Biochemist: The target is a DNA-binding GntR family transcriptional regulator from Streptosporangium.

Target sequence: MIDFEGPRTVWEQVYEILRDRIVRGEYKVNHPIASQVQIVDEFGIARGTAEKIRKKLVQDGYVVTVSGRGTYVRPREDWNPQRSEEL

Starting minibinder sequence: SPLSDKQVRDLYHKIRKGKVTDIIELVVIRGFVDYFDEEDEDDDDIDNLADSAQRILNKNKGNGYAKKKKKSKKFQKDMFDRFKKVIKEEKKKQ

Structural biologist: The structures and outcomes we discuss are computed predictions, plausible but untested by experiment.

Biochemist: With the starting design as the reference, does the binder mutation Q54R strengthen or weaken the complex?

Structural biologist: It is predicted to weaken it greatly. Q54, in the binder's third helix, rests against target I45 and A46. With arginine there, the binder has no reliable placement on the target. Perhaps a longer, charged side chain fits poorly against that nonpolar patch.

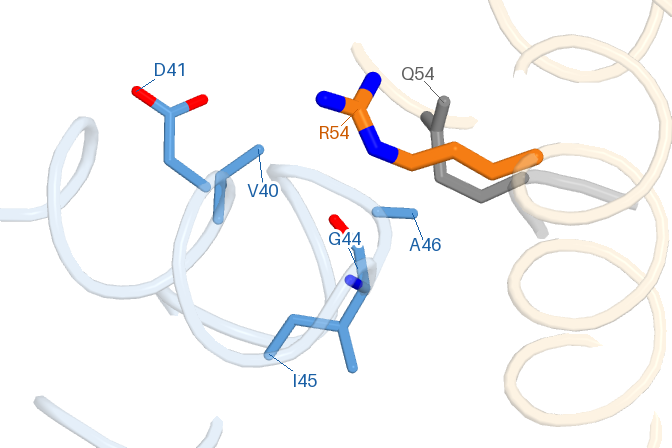
Q54R near target G44, I45 and A46, with the old side chain gray, the new one orange and target residues blue. These views use one predicted model apiece and draw its polar contacts as dashes; only those that persist from model to model count as bonds in the text.

Biochemist: What does F36Y do to affinity?

Structural biologist: It raises predicted affinity, and this variant becomes the reference. Either ring, projecting from the binder's second helix, lies against target A46 and G48, but the tyrosine hydroxyl adds a hydrogen bond to target T49. Binder D47 also gains contact with target W11. Adding a polar contact while preserving the ring's fit may explain the gain.

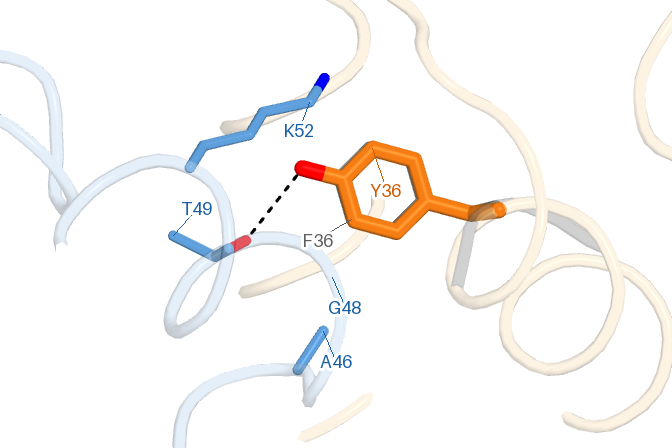
F36Y with target A46, G48, T49 and K52.

Biochemist: Does D51F make it a weaker binder?

Structural biologist: Yes, much weaker by prediction. D51, in the binder's third helix, nestles among target V10, I45 and T49, hydrogen bonding to T49 and the backbone of A46. The variant has no dependable bound arrangement. Phenylalanine cannot make those bonds, and its ring probably crowds the site.

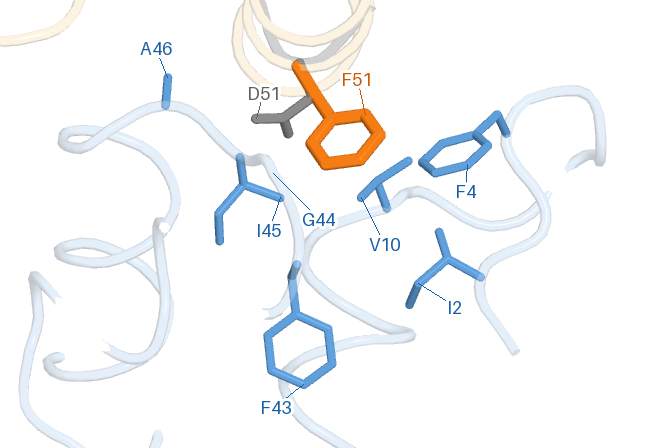
D51F among target F4, V10, I45 and A46.

Biochemist: What's D51E likely to do to binding?

Structural biologist: Likely next to nothing, so the reference keeps D51. Glutamate reproduces the aspartate's packing and hydrogen bonds, which suggests that the carboxylate is what suits this site. Elsewhere, binder N48 loses its hydrogen bond to the backbone of target V10.

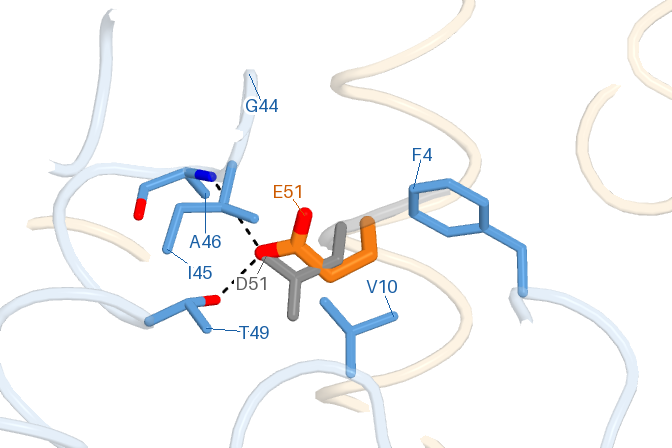
D51E with target V10, I45, A46 and T49.

Biochemist: How does N58D alter the way the binder recognises the target?

Structural biologist: Predicted recognition worsens sharply. N58, further along the binder's third helix, hydrogen bonds to the backbone of target G44, whereas the variant cannot be placed with any certainty. Asparagine can donate a hydrogen bond and aspartate normally cannot, so the mutation may leave a negative charge facing a backbone carbonyl.

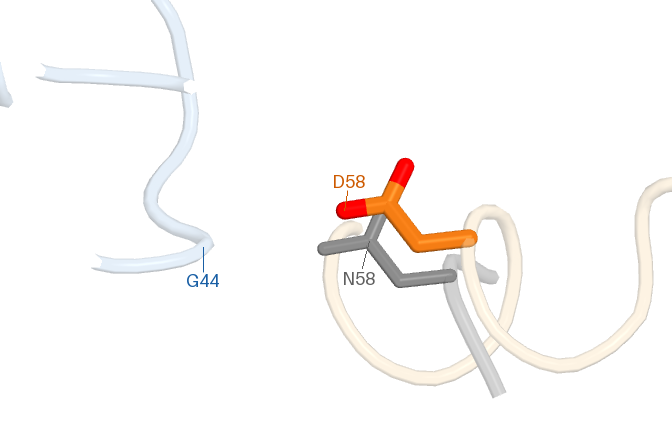
N58D beside target G44.

Biochemist: Estimate whether Y36H improves, impairs or maintains binding.

Structural biologist: It likely maintains it, and Y36 stays. Histidine still touches target G48 but gives up A46 and T49, while binder D37 loses its hydrogen bonds to the target backbone. New contacts may compensate: binder D34 pairs with target R47, and binder R55 bonds to the backbone of target G44. The tyrosine's hydrogen bond therefore looks dispensable.

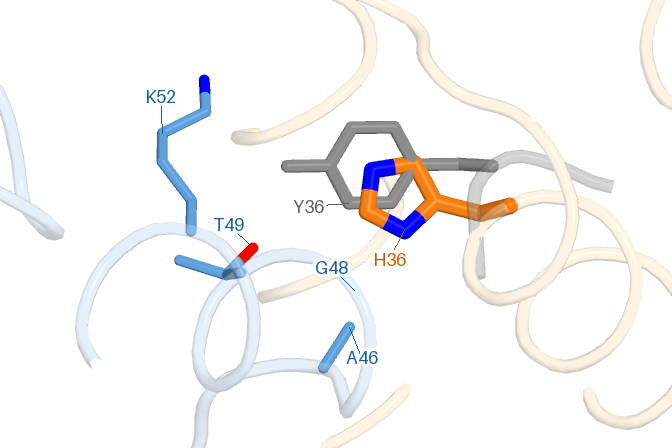
Y36H with target A46, G48, T49 and K52.

Biochemist: Does E38W+D51M strengthen or weaken the complex?

Structural biologist: It weakens the modelled complex severely, leaving no trustworthy binding mode. Tryptophan cannot keep the salt bridge from E38, in the binder's second helix, to target R47. Methionine cannot replace the hydrogen bonds from binder D51 to target A46 and T49. That echoes D51F, but either mutation could be responsible.

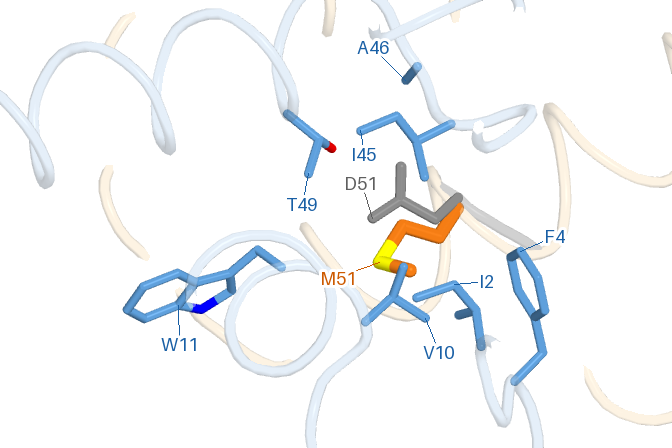
D51M, laid onto the earlier design's pose, among target V10, I45, A46 and T49.

Biochemist: What happens to affinity with Y36D+A50V?

Structural biologist: Predicted affinity falls steeply, and the binder's position becomes uncertain. Aspartate removes the ring that covers target A46 and G48. Valine adds bulk in the binder's third helix, where A50 only grazes target A46. Lost packing and crowding are both plausible, and this variant cannot separate them.

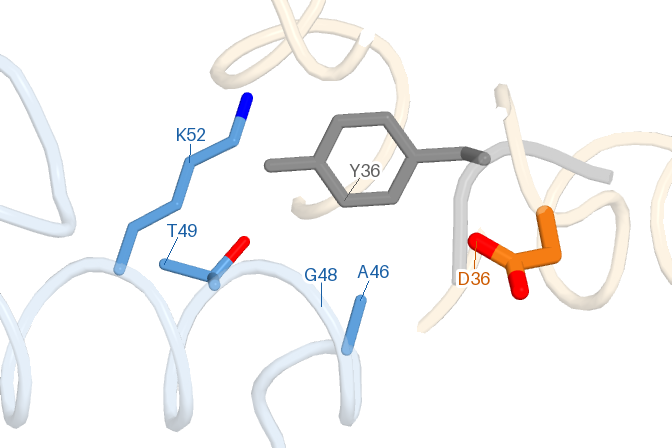
Y36D, laid onto the earlier design's pose, near target A46, G48 and T49.

Biochemist: Is the binder weaker with D37N+D40Q?

Structural biologist: It is predicted to be stronger, in fact, and both mutations enter the reference. In the binder's second helix, N37 keeps the hydrogen bonds to the backbone of target R47 and G48 while giving up the salt bridge with R47. Binder loop residue 40 goes from brushing target K55 to having no stable contact. Binder D47 gains a hydrogen bond to target W11, and binder Y36 trades its bond to target T49 for packing. Thinning out this very acidic stretch may help it settle, though neither mutation can be credited alone.

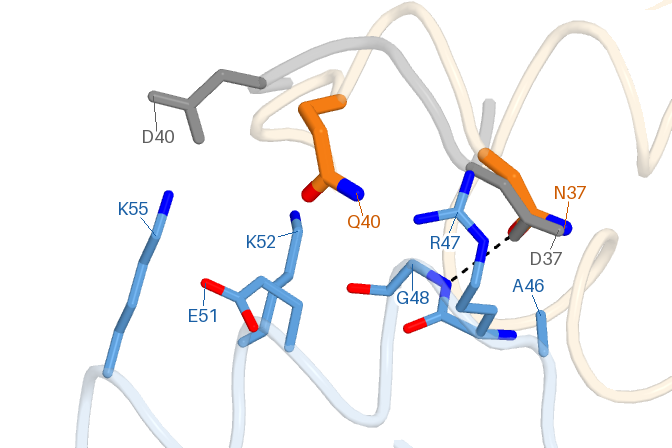
D37N+D40Q with target R47, G48, K52 and K55.

Biochemist: What's D42P likely to do to binding?

Structural biologist: Likely diminish it greatly. D42, in the binder's loop, has only a glancing contact with target K52, and proline has no lasting one. Nearby, hydrogen bonds disappear between the binder's E41 backbone and target K52, and between binder D47 and target W11, although binder Y36 regains its bond to target T49. Proline restricts the backbone and may disturb how this loop presents its neighbours.

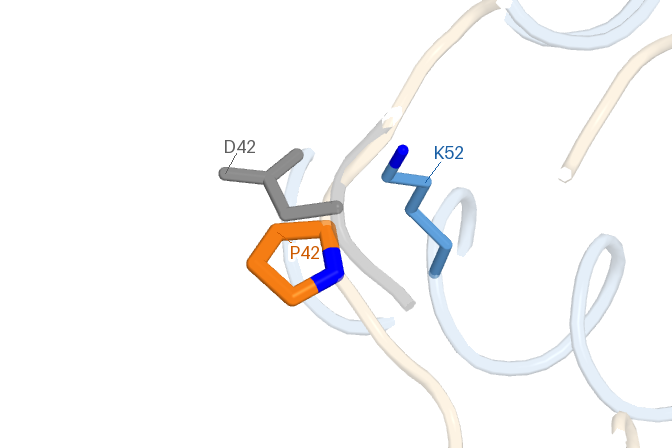
D42P beside target K52.

Biochemist: How does D47S alter recognition?

Structural biologist: Predicted recognition improves, and S47 joins the reference. D47, in the binder's third helix, touches target W11, T49 and K52, with a hydrogen bond to W11 and a salt bridge to K52. Serine makes only a hydrogen bond to K52. However, binder Y36 now bonds to target T49, binder Q40 to target K55, and the binder's D42 backbone replaces that of E41 at target K52. Binder D44 also escapes a close approach to the like-charged target E12. A small, neutral side chain may let the whole region sit better.

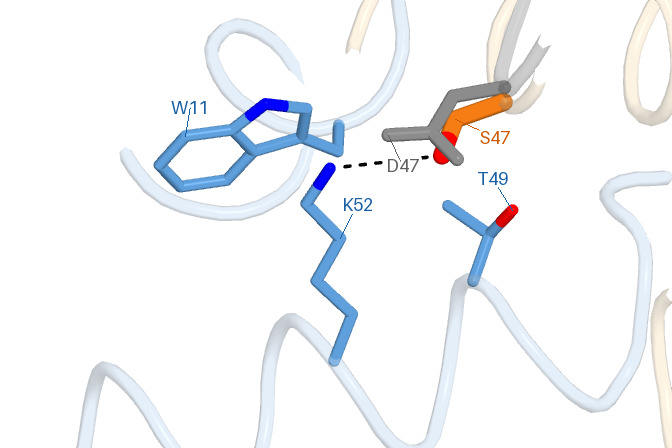
D47S with target W11, T49 and K52.

Biochemist: Would you expect D51E+R55K to improve, impair or maintain binding?

Structural biologist: It likely impairs it badly. In the binder's third helix, E51 keeps the aspartate's contacts and K55 still leans on target F4. Binder N48 loses its bond to the backbone of target V10, but that also happens with the tolerated D51E alone, so the contacts don't explain the drop. The cause could be R55K, the combination, or glutamate fitting the newer reference less well.

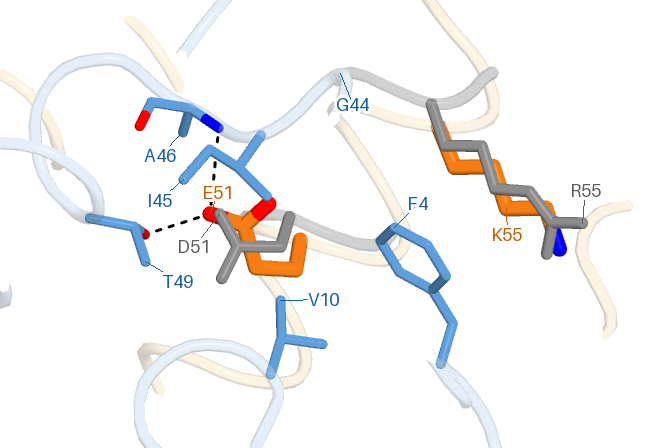
D51E+R55K with target F4, V10, I45, A46 and T49.

Biochemist: Does D42P+I56V strengthen or weaken the complex?

Structural biologist: It is predicted to do neither, so the reference stands. Binder P42 keeps the backbone hydrogen bond to target K52, and residue 56, in the third helix, stays off the target. Binder Q40 loses its bond to target K55, while binder R55 gains a salt bridge to target E5. Proline may be tolerated now because the bonds lost with it earlier are already absent after D47S, though I56V could contribute.

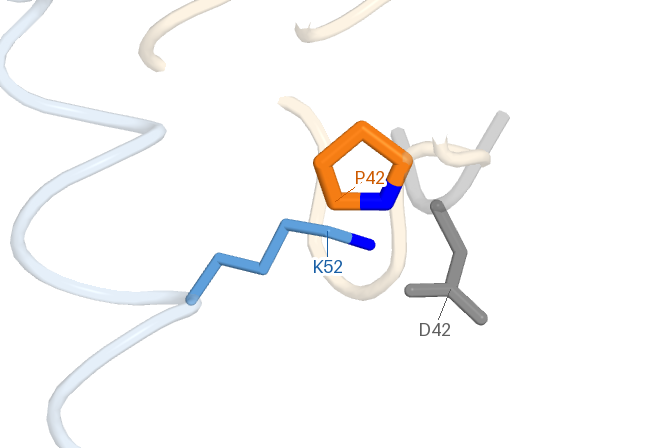
D42P next to target K52.

Biochemist: What does A50K do to affinity?

Structural biologist: It reduces predicted affinity drastically. Binder A50 just reaches target A46, and with lysine no convincing complex emerges. A light contact need not mean spare room: the third helix probably passes too close to the target here for a long, charged side chain.

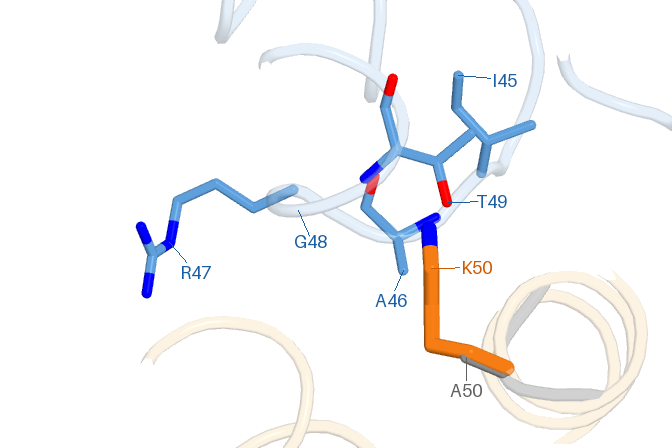
A50K, laid onto the earlier design's pose, near target I45, A46, R47 and T49.

Biochemist: Does N37Q make this a weaker binder?

Structural biologist: Yes, it is expected to be far weaker. Binder Q37 still touches target R47 and bonds to the backbone of R47 and G48, so its own contacts don't explain this. Elsewhere, binder D44 approaches the like-charged target E12, and binder D51 loses touch with target F4. Making the same bonds with a longer side chain may displace the rest of the binder.

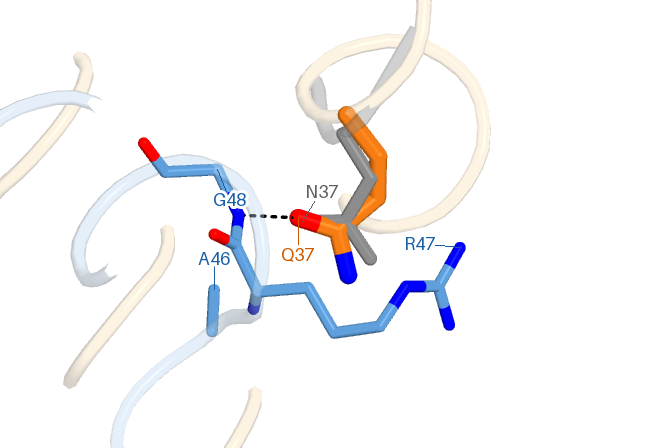
N37Q with target A46, R47 and G48.

Biochemist: What's the likely effect of H13F on binding?

Structural biologist: Likely none, and it is not carried forward. Position 13 lies in the binder's first helix, where neither histidine nor phenylalanine engages the target.

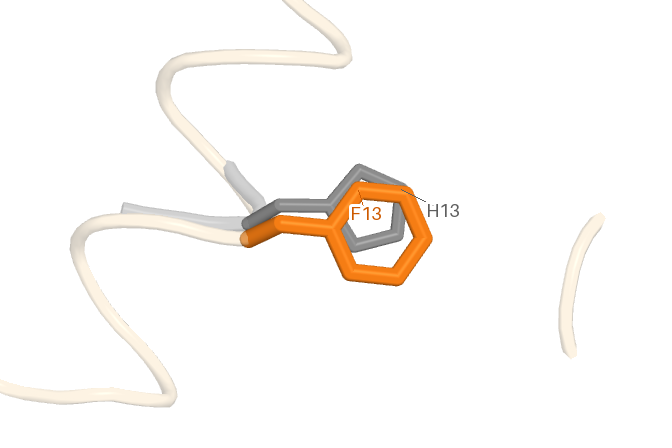
H13F, with no target residue close enough to be drawn.

Biochemist: How does I56V alone alter recognition?

Structural biologist: Predicted recognition is essentially unchanged, and I56 stays. Neither side chain holds a contact with the target. Binder D44 shifts from target T9 to W11 and binder R55 pairs with target E5, while binder S47 and D51 lose contact with target K52 and F4, respectively. These changes seem to balance.

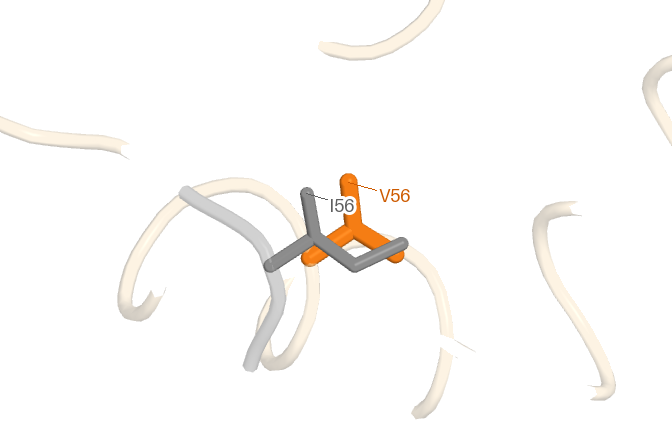
I56V, with no target residue near enough to show.

Biochemist: Estimate whether V33Y improves, impairs or maintains binding.

Structural biologist: It likely impairs it severely. V33, in the binder's second helix, skims target A46, and the tyrosine variant has no well-defined place on the target. As with A50K, I suspect there is too little space for a large side chain.

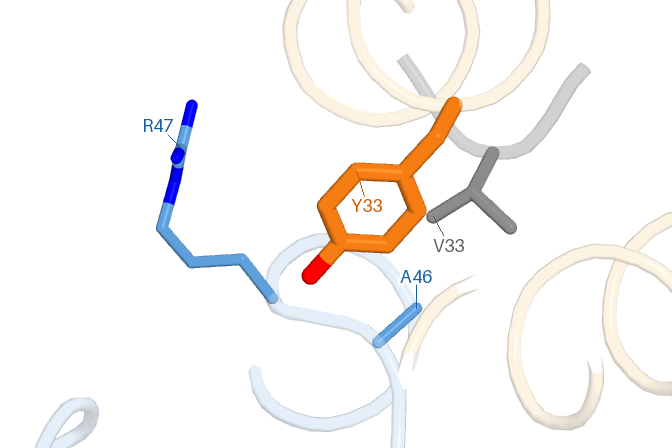
V33Y near target A46 and R47.

Biochemist: Does I56V+K92A strengthen or weaken the complex?

Structural biologist: Neither, by prediction, so the reference is retained. Binder residue 92, in the fourth helix, has no persistent target contact before or after, and nor does residue 56. The shifts at binder D44, D51 and R55 match those with I56V alone, suggesting that K92A adds little.

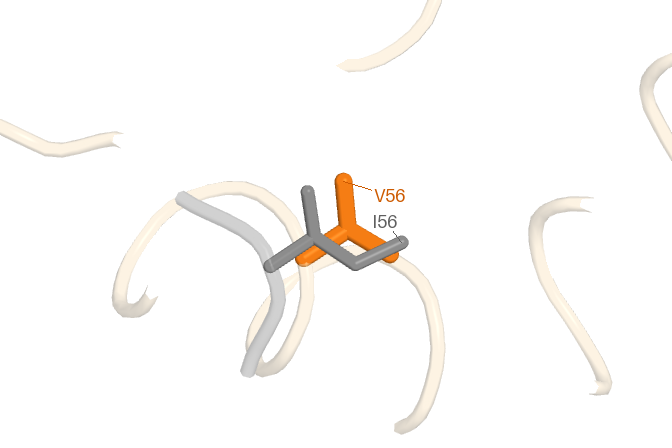
I56V in this variant, with no target residue within drawing range.

Biochemist: Which design is best overall?

Structural biologist: The one carrying F36Y+D37N+D40Q+D47S. It is predicted to bind far better than the starting design, and its interface is modelled with confidence.

Its sequence is: SPLSDKQVRDLYHKIRKGKVTDIIELVVIRGFVDYYNEEQEDDDDISNLADSAQRILNKNKGNGYAKKKKKSKKFQKDMFDRFKKVIKEEKKKQ

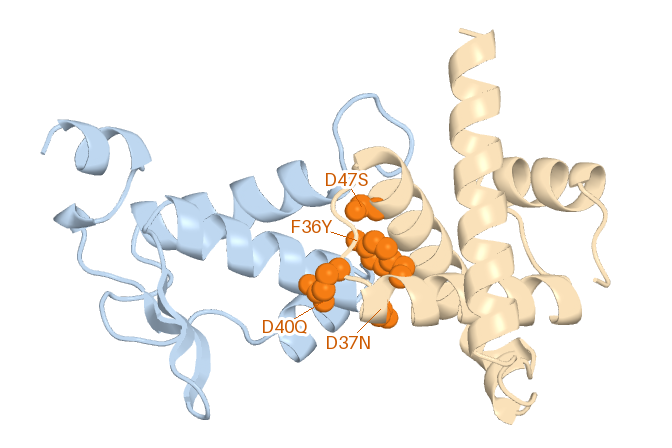
The whole final complex, with the target pale blue, the binder pale orange and the side chains of F36Y+D37N+D40Q+D47S as orange spheres.

Biochemist: So what does this target want from a binder?

Structural biologist: The predictions favor a close fit around target I45 to T49, with short polar side chains bonding to its backbone. At binder position 51 they favor aspartate, which bonds to target A46 and T49. Glutamate is tolerated alone in an earlier reference but fares badly with R55K later. At position 37 they favor asparagine against the backbone of target R47 and G48, where length seems to matter more than charge. Position 36 suits a ring with a polar group, tyrosine or histidine, over target G48.

Around that core, binder Q54 covers target I45 and A46, binder R55 lies against target F4, and binder N48 bonds to the backbone of target V10. Target K52 is met by binder S47, D44 and the D42 backbone, and target K55 by binder Q40. Even beside these lysines, the favored design has shed acidic residues, with serine preferred to aspartate at position 47.

The predictions argue against large side chains at binder positions 33 and 50, a hydrophobic replacement at 51, glutamine at 37, arginine at 54 and aspartate at 58. Proline at 42 is a risk that appears to depend on its surroundings, and the mutations away from the interface, at 13, 56 and 92, bring no predicted gain.